Interviewer: This site on the DUF1934 domain-containing protein from Desulfitobacterium mixes aromatic and aliphatic side chains with acidic and polar ones. How can a 67-residue minibinder cover the greasy parts without stranding polar groups away from water?

The target sequence: MRKSARIQVKGIQVYPDGREDKQDSQVMGSFYKRQGDYYIVYQESEVTGMVGVSTALRVEKNKLTLNRMGAAEQRQIFEKDVLHHSTYVTPFASFYLGALAEEMEISLTELGGHITLKYKLFADDKKISQNTLMILIKEDTPQ

The starting binder: MPRRRTVAEEAERLAEELADEIEELIREYGSEEEAIARFTYRLFPVNPELQYLLARPIRRVLERRRQ

Backbone model:
């Protein structure tokens, strides 16, 4: 059974020259459990800049799969200490990226919870950033 | 056998295809640095890593066009 949820997504990227980028957004989406796995599904917005993109996270015990669908497409697997590659595809270009998760803390129940993911992002076999992704899920009260 | 383009090669290809749009932004903002920031944000607004990565390849394409 899919539940409406308030999803807060925070991102931090630290680049080799010491620059940082930070994002903090809140969206409404779906949060549910299916066959032992949790799913977090939401639409990207003008605030996140990916209008027309749907994002789905499949949360397993020790693995996170991020799937972006629509105007941009990507399937990225995160697994602690395992380098996973993906191709980020737009109508104009595609980029072959790698993600090496260093820390992955998942604390979810059917009522919500949080995920904290720290990973290195690679392009052309070179680290391009140190990323932190934090997701907070709160069950929304139905009307 | 064809090989996968690097991120830098893909960025240069994209900048070459859209060079007229980038140059229009330079005219509009009066700054190459700002035009590149606006261009990369317009294409990849939620991918700051791609915005960061694309800046140098784009500058190389723009330099080549100035001859």
């Amino acid at each position: 059974m899919r539940k409406s949820a308030r999803i807060q997504v925070k991102g931090i990227q630290v680049y080799p020259d010491g620059r940082e980028d930070k994002q903090d957004s809140q969206v409404m989406g779906s949060f549910y459990k299916r066959q032992g796995d949790y799913y977090i599904v939401y639409q990207e917005s003008e605030v996140t800049g990916m209008v027309g993109v749907s994002t789905a996270l499949r949360v397993e015990k020790n693995k996170l799969t991020l799937n972006r669908m629509g105007a941009a497409e990507q399937r990225q697997i995160f697994e602690k200490d395992v380098l996973h590659h993906s191709t980020y595809v737009t109508p104009f270009a595609s980029f072959y990226l790698g993600a090496l998760a260093e820390e992955m803390e998942i604390s979810l129940t059917e009522l919500g919870g949080h995920i904290t993911l720290k990973y290195k992002l690679f392009a052309d076999d070179k680290k391009i950033s140190q990323n932190t992704l934090m997701i907070l899920i709160k069950e929304d009260t139905p009307q | 056998m064809p090989r996968r383009r690097t991120v830098a090669e893909e960025a240069e290809r994209l900048a070459e295809e859209l060079a007229d749009e980038i140059e229009e932004l330079i005219r509009e903002y009066g700054s190459e640095e700002e035009a590149i920031a606006r261009f990369t944000y317009r294409l990849f607004p939620v991918n700051p890593e791609l915005q960061y990565l694309l800046a140098r390849p784009i500058r190389r394409v723009l330099e080549r066009r100035r001859q």

Designer: We can compare each step with the parent sequence, meaning the best design so far. All structures and binding outcomes here are computed, not measured.

Interviewer: What do R4K and T6E do together?

Designer: Computed binding goes down sharply. In the parent sequence, loop residues Arg4 and Thr6 rest against the target's Tyr96 and Asp124, respectively. The variant has no reliable placement. Glutamate may repel Asp124, though neither edit is isolated.

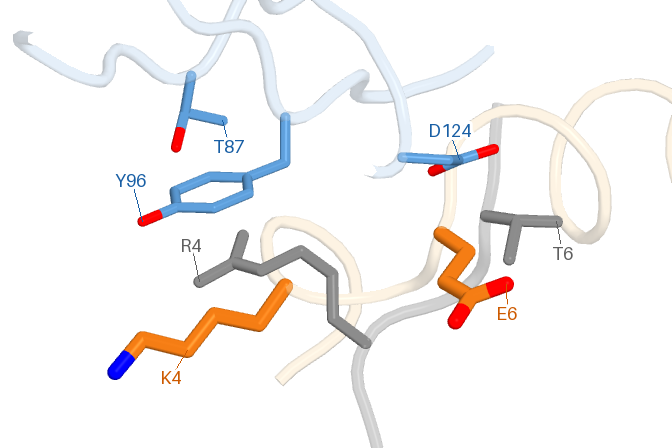
R4K and T6E near target Tyr96 and Asp124, with old side chains gray, new ones orange and target residues blue. Dashes in these pictures mark polar contacts in a single prediction; the discussion ignores those that don't recur across predictions.

Interviewer: And L50Y?

Designer: Predicted affinity is much lower. The binder's Leu50, in helix 3, sits against target Tyr88 and Phe95. The model cannot settle on a complex with tyrosine, whose larger, hydroxyl-tipped ring probably crowds this aromatic patch.

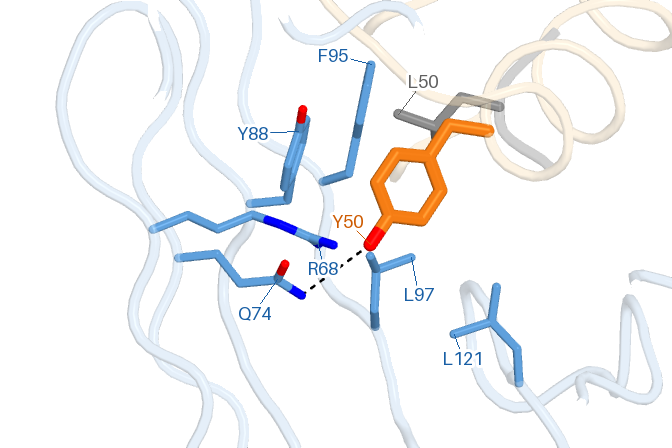
L50Y among target Tyr88, Phe95, Leu97 and Leu121.

Interviewer: How about E49R with L50I?

Designer: Predicted binding is reduced. The binder's Glu49 originally touches target Gln13 and Leu121 and hydrogen-bonds to Asn131 and, through its backbone, Tyr15. The new arrangement is uncertain, but arginine may be too long, or isoleucine's branching may fit poorly.

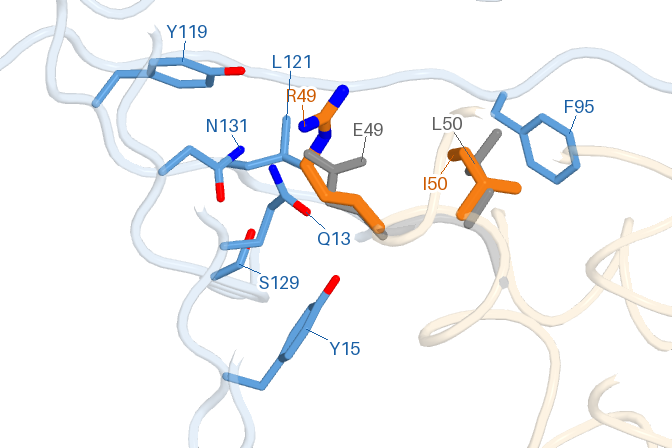
E49R and L50I near target Gln13, Phe95, Leu121 and Asn131.

Interviewer: What follows from T6H and V7F?

Designer: The variant is less likely to bind, by the model, and its position is unresolved. The binder's Val7, in helix 1, nestles against target Phe95, Ala123 and Asp124. A bulky ring could disturb its backbone hydrogen bond to Asp124, although histidine may contribute.

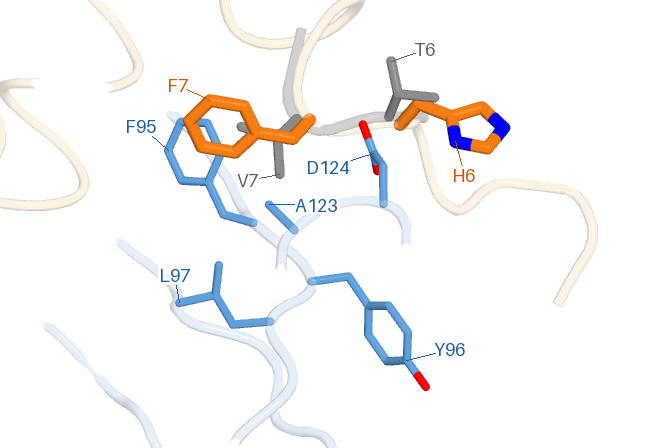
T6H and V7F beside target Phe95, Ala123 and Asp124.

Interviewer: And A11I with E49L?

Designer: The pair is predicted to be harmful, with no dependable structure. The binder's Ala11 only grazes target Phe95, and isoleucine may not fit there. Leucine also cannot reproduce glutamate's hydrogen bond to target Asn131, but the cause remains open.

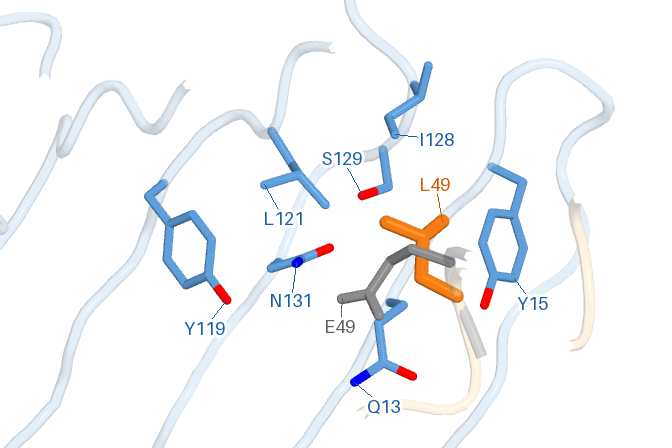
E49L near target Gln13, Leu121 and Asn131.

Interviewer: What about R4L and Y52R?

Designer: Predicted binding is essentially unchanged. The binder's Leu4 still meets target Tyr96, while Arg52 gives up tyrosine's contacts with target Tyr15, Pro16, Asp17 and Arg19. The binder shifts, bringing its Asn47 against target Tyr15 and Ile128, which may compensate.

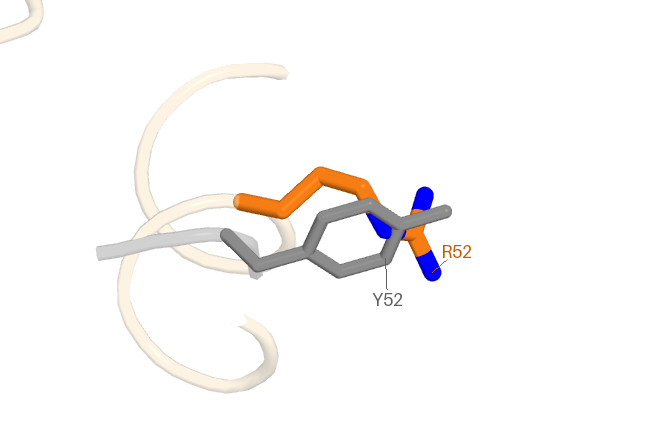
Y52R, with no target residue near enough to draw.

Interviewer: How do V7L and Y52I fare?

Designer: Computed binding goes down, and the docking becomes uncertain. Leucine may overfill valine's spot beside target Phe95, and isoleucine lacks the hydroxyl for a hydrogen bond to target Asp17. Since the previous step tolerates losing that bond, it seems an incomplete explanation.

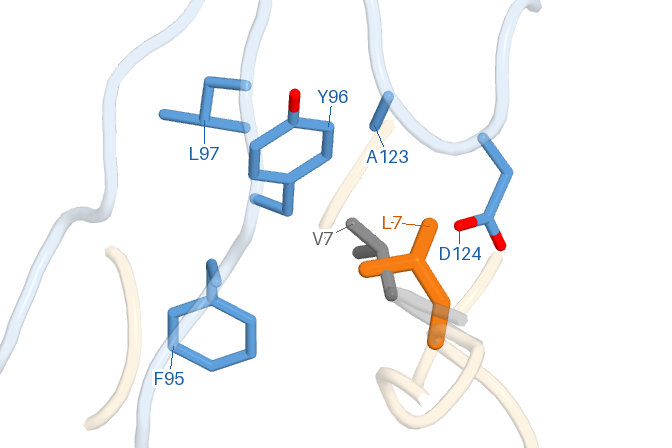
V7L beside target Phe95, Ala123 and Asp124.

Interviewer: What does E49P do?

Designer: It is predicted to be harmless, but brings no gain and is not kept. The binder's Pro49 retains contact with target Gln13 and Leu121 without the hydrogen bonds to Tyr15 and Asn131. Those bonds therefore look dispensable, and proline often suits a helix's first turn.

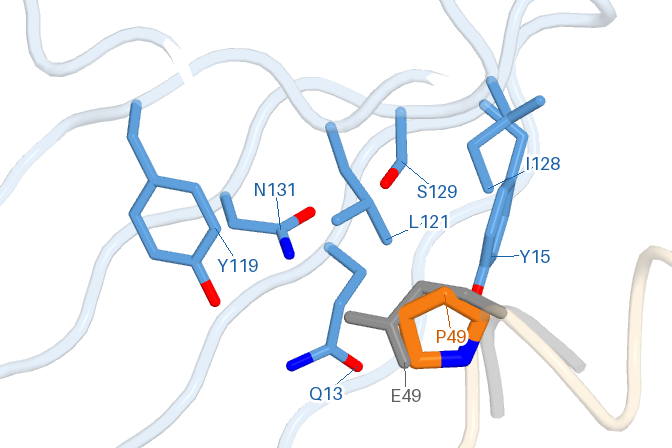
E49P near target Gln13, Tyr15, Leu121 and Asn131.

Interviewer: And R4V with L53M?

Designer: Predicted affinity stays about level. The binder's Val4 keeps the contact with target Tyr96, suggesting that arginine's charge is unnecessary. As the binder shifts, position 53 trades target Ile128 for Ala123 and Asp124, apparently an even exchange.

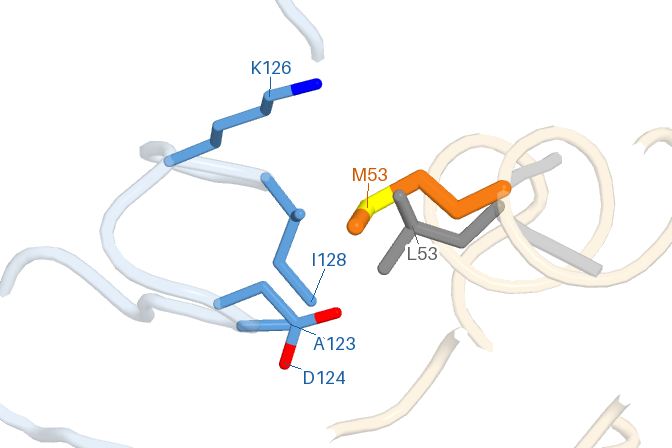
L53M near target Ala123, Asp124 and Ile128.

Interviewer: What happens with V46L and Y52N?

Designer: Predicted binding is reduced, leaving no trustworthy geometry. The binder's loop residue Val46 originally lies against target Thr48 and Met50. Leucine changes that shape, while asparagine removes the ring lying on target Tyr15. Either could matter.

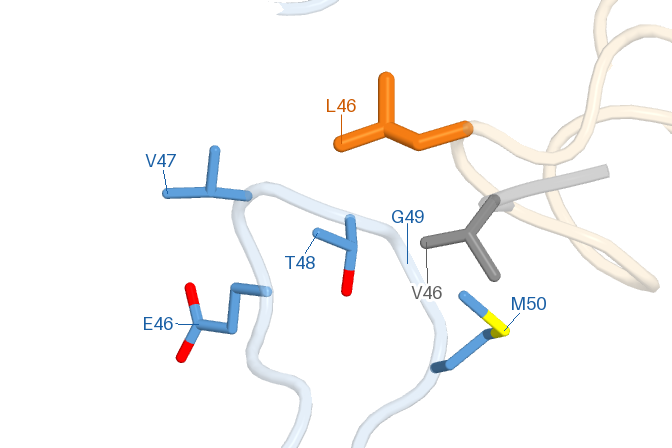
V46L beside target Thr48, Gly49 and Met50.

Interviewer: And V7W with P45Y?

Designer: By the model, this variant is less likely to bind, and it cannot be placed with confidence. Large aromatics replace the binder's compact Val7, beside target Phe95, and Pro45, against target Gly49. Crowding is plausible, as is a loop loosened by losing proline.

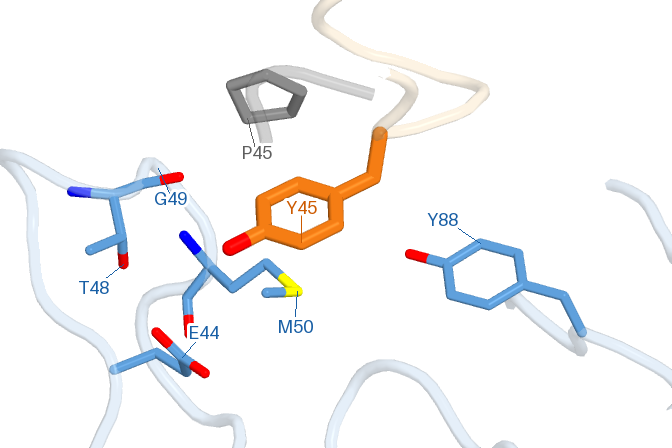
P45Y near target Thr48, Gly49 and Met50.

Interviewer: How about Y41R and F44V?

Designer: Computed binding goes up substantially, and this becomes the parent sequence. Binder position 41, in helix 2, has no lasting target contact before or after. In the loop, Phe44 touches target Thr90 and Phe95, whereas Val44 meets Tyr88 and Phe95. The binder's Leu43 gains a backbone hydrogen bond to target Thr90 and contact with Phe92. The smaller side chain may let the backbone approach, though the edits are not separated.

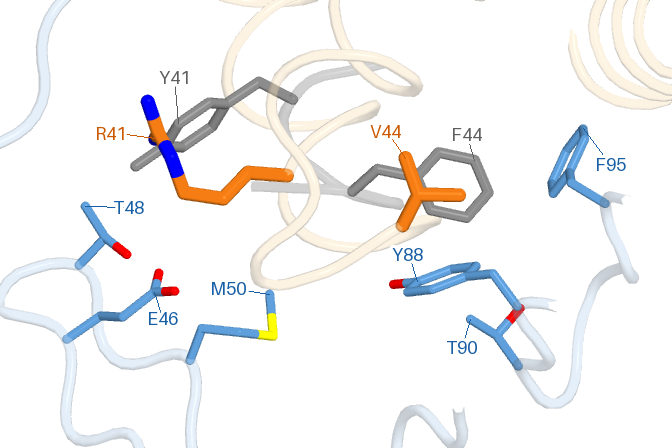
Y41R and F44V with target Glu46, Tyr88, Thr90 and Phe95.

Interviewer: What does V44Y do from there?

Designer: Predicted affinity is far lower. The binder's Tyr44 leaves target Tyr88 and Phe95 for Gly49 and Val51, and the backbone hydrogen bond to target Thr90 disappears. This supports the inference that rings are too large here.

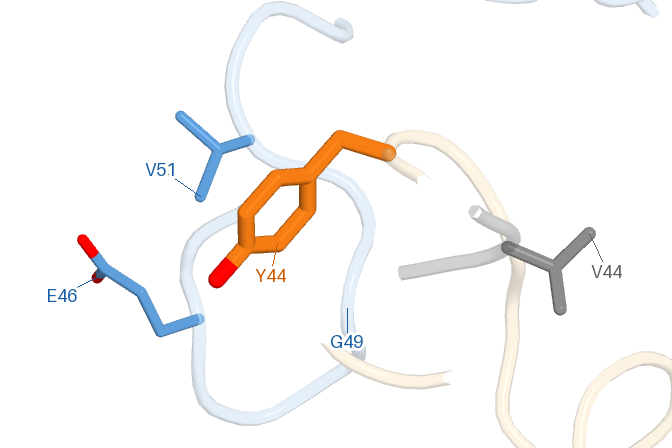
V44Y near target Glu46, Gly49 and Val51.

Interviewer: And A8V with P48V?

Designer: Together they are predicted to be harmful. Binder position 8 loses its backbone hydrogen bond to target Asp124. Position 48 still touches target Gln13 but loses Gln23 and its backbone bond to Tyr15. Proline may help shape the start of helix 3, though either edit could be responsible.

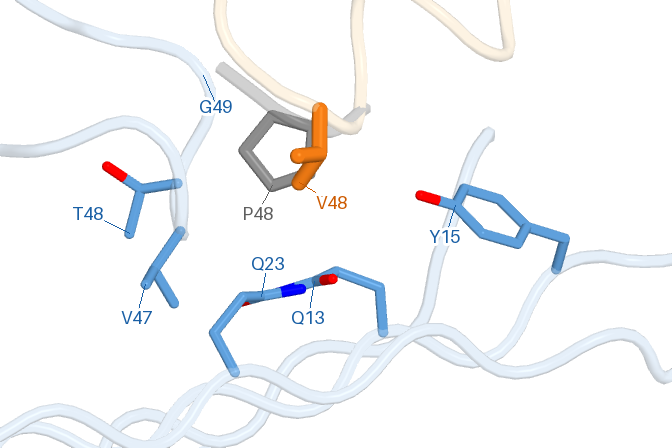
P48V beside target Gln13, Tyr15 and Gln23.

Interviewer: What about E49P with L53R?

Designer: Predicted binding is improved, and both edits join the parent sequence. The binder's Pro49 gives up the hydrogen bond to target Asn131 but lies against Tyr15, Ile128 and Ser129 as well as Gln13 and Leu121. Its Arg53 only brushes target Ile128, which leucine contacts more fully. Elsewhere, binder Leu18 and Leu54 reach target Phe92 and Phe95. Broader nonpolar contact may explain the gain, but E49P alone is neutral on the earlier parent sequence, so neither edit earns sole credit.

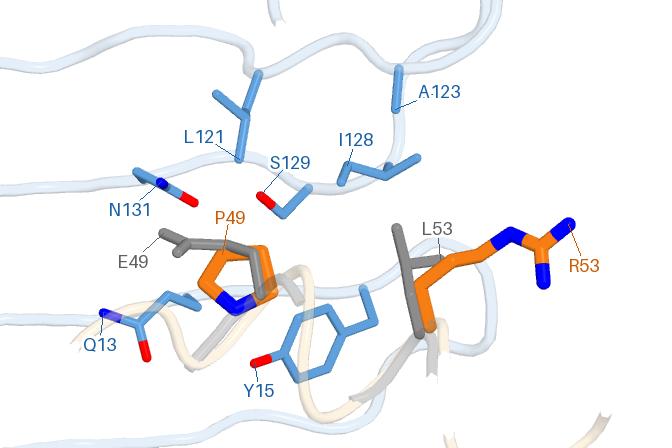
E49P and L53R near target Tyr15, Leu121, Ile128 and Ser129.

Interviewer: How do V7K and R13V fare?

Designer: Computed binding goes down steeply, with no credible complex. Lysine puts a long, charged chain where valine meets target Phe95, and the nearby target Asp124 apparently offers no rescue. Replacing binder Arg13 also removes its hydrogen bond to the backbone of target Phe92. Both changes may contribute.

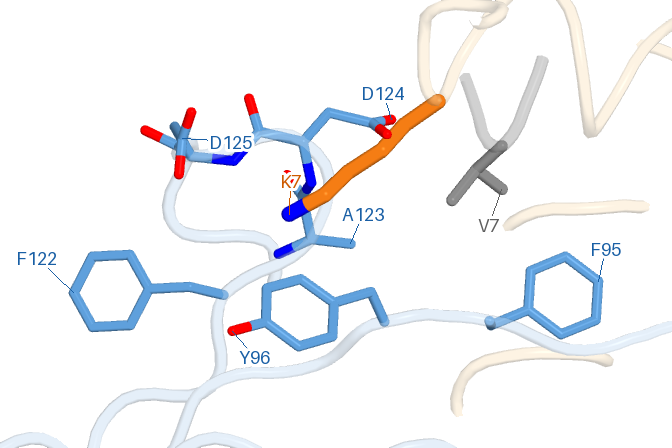
V7K near target Phe95, Ala123 and Asp124.

Interviewer: And L43V with N47F?

Designer: Predicted binding is about unchanged, so the parent sequence stays. The binder's Phe47 keeps asparagine's contact with target Tyr88 and adds Leu97 and Leu121. Its Val43 still touches target Phe92 but lacks the backbone hydrogen bond to Thr90, perhaps offsetting the extra packing.

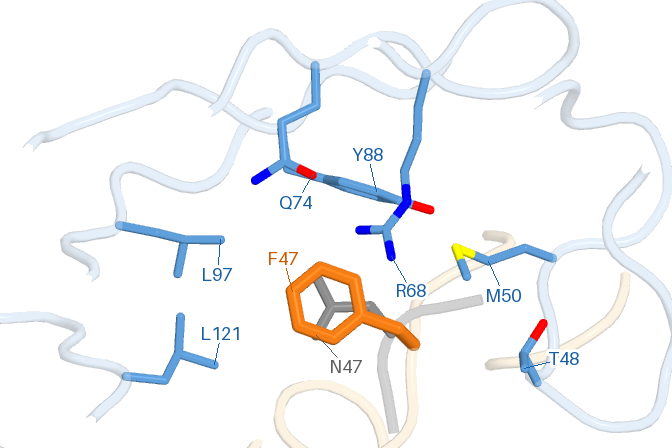
N47F among target Tyr88, Leu97 and Leu121.

Interviewer: What does L43V do alone?

Designer: Predicted affinity is higher, and the edit is kept. Like leucine, the binder's Val43 in helix 2 touches target Phe92 and bonds through its backbone to Thr90, while binder Arg53 now settles against target Ile128. These similar contacts do not fully explain the gain. The comparison does suggest that N47F cancels it in the previous step.

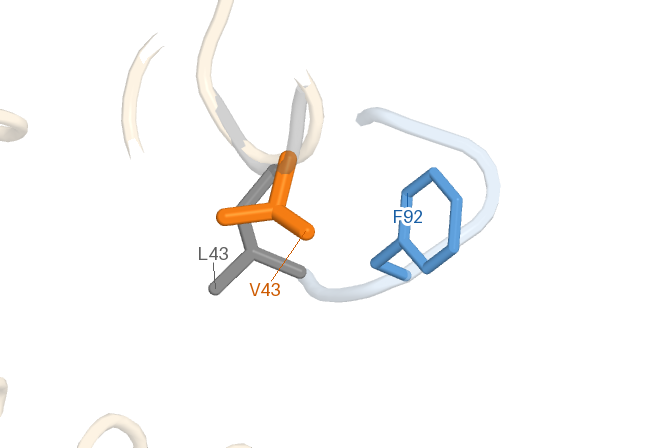
L43V beside target Phe92.

Interviewer: Which design is best overall?

Designer: The one carrying Y41R, L43V, F44V, E49P and L53R. Its predicted binding is greatly improved over the start, and its interface is modelled with confidence.

Its sequence: MPRRRTVAEEAERLAEELADEIEELIREYGSEEEAIARFTRRVVPVNPPLQYRLARPIRRVLERRRQ

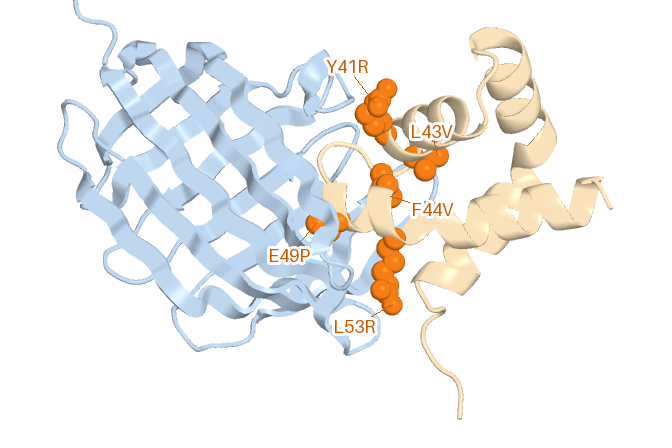
The whole final complex, with the target pale blue, the binder pale orange and side chains that differ from the start as orange spheres.

Interviewer: So what does this target want from a binder?

Designer: The predictions favor aliphatic side chains against the target's aromatic rings. The binder's Val7, Val44, Leu50 and Leu54 cover target Phe95, with Val44 and Leu50 also meeting target Tyr88. Binder Leu14, Leu18 and Val43 surround target Phe92. Prolines suit binder positions 48 and 49, beside target Gln13 and Tyr15, and the binder's backbone supplies hydrogen bonds to target Tyr15, Thr90 and Asp124.

Binder position 4 appears tolerant. The predictions argue against tyrosine at 44 or 50 and phenylalanine at 47. Less certainly, because those edits come in pairs, they disfavor anything larger than valine at 7, arginine or leucine at 49, and an acid facing target Asp124. Overall, they favor side chains compact enough to let the backbone reach its polar partners.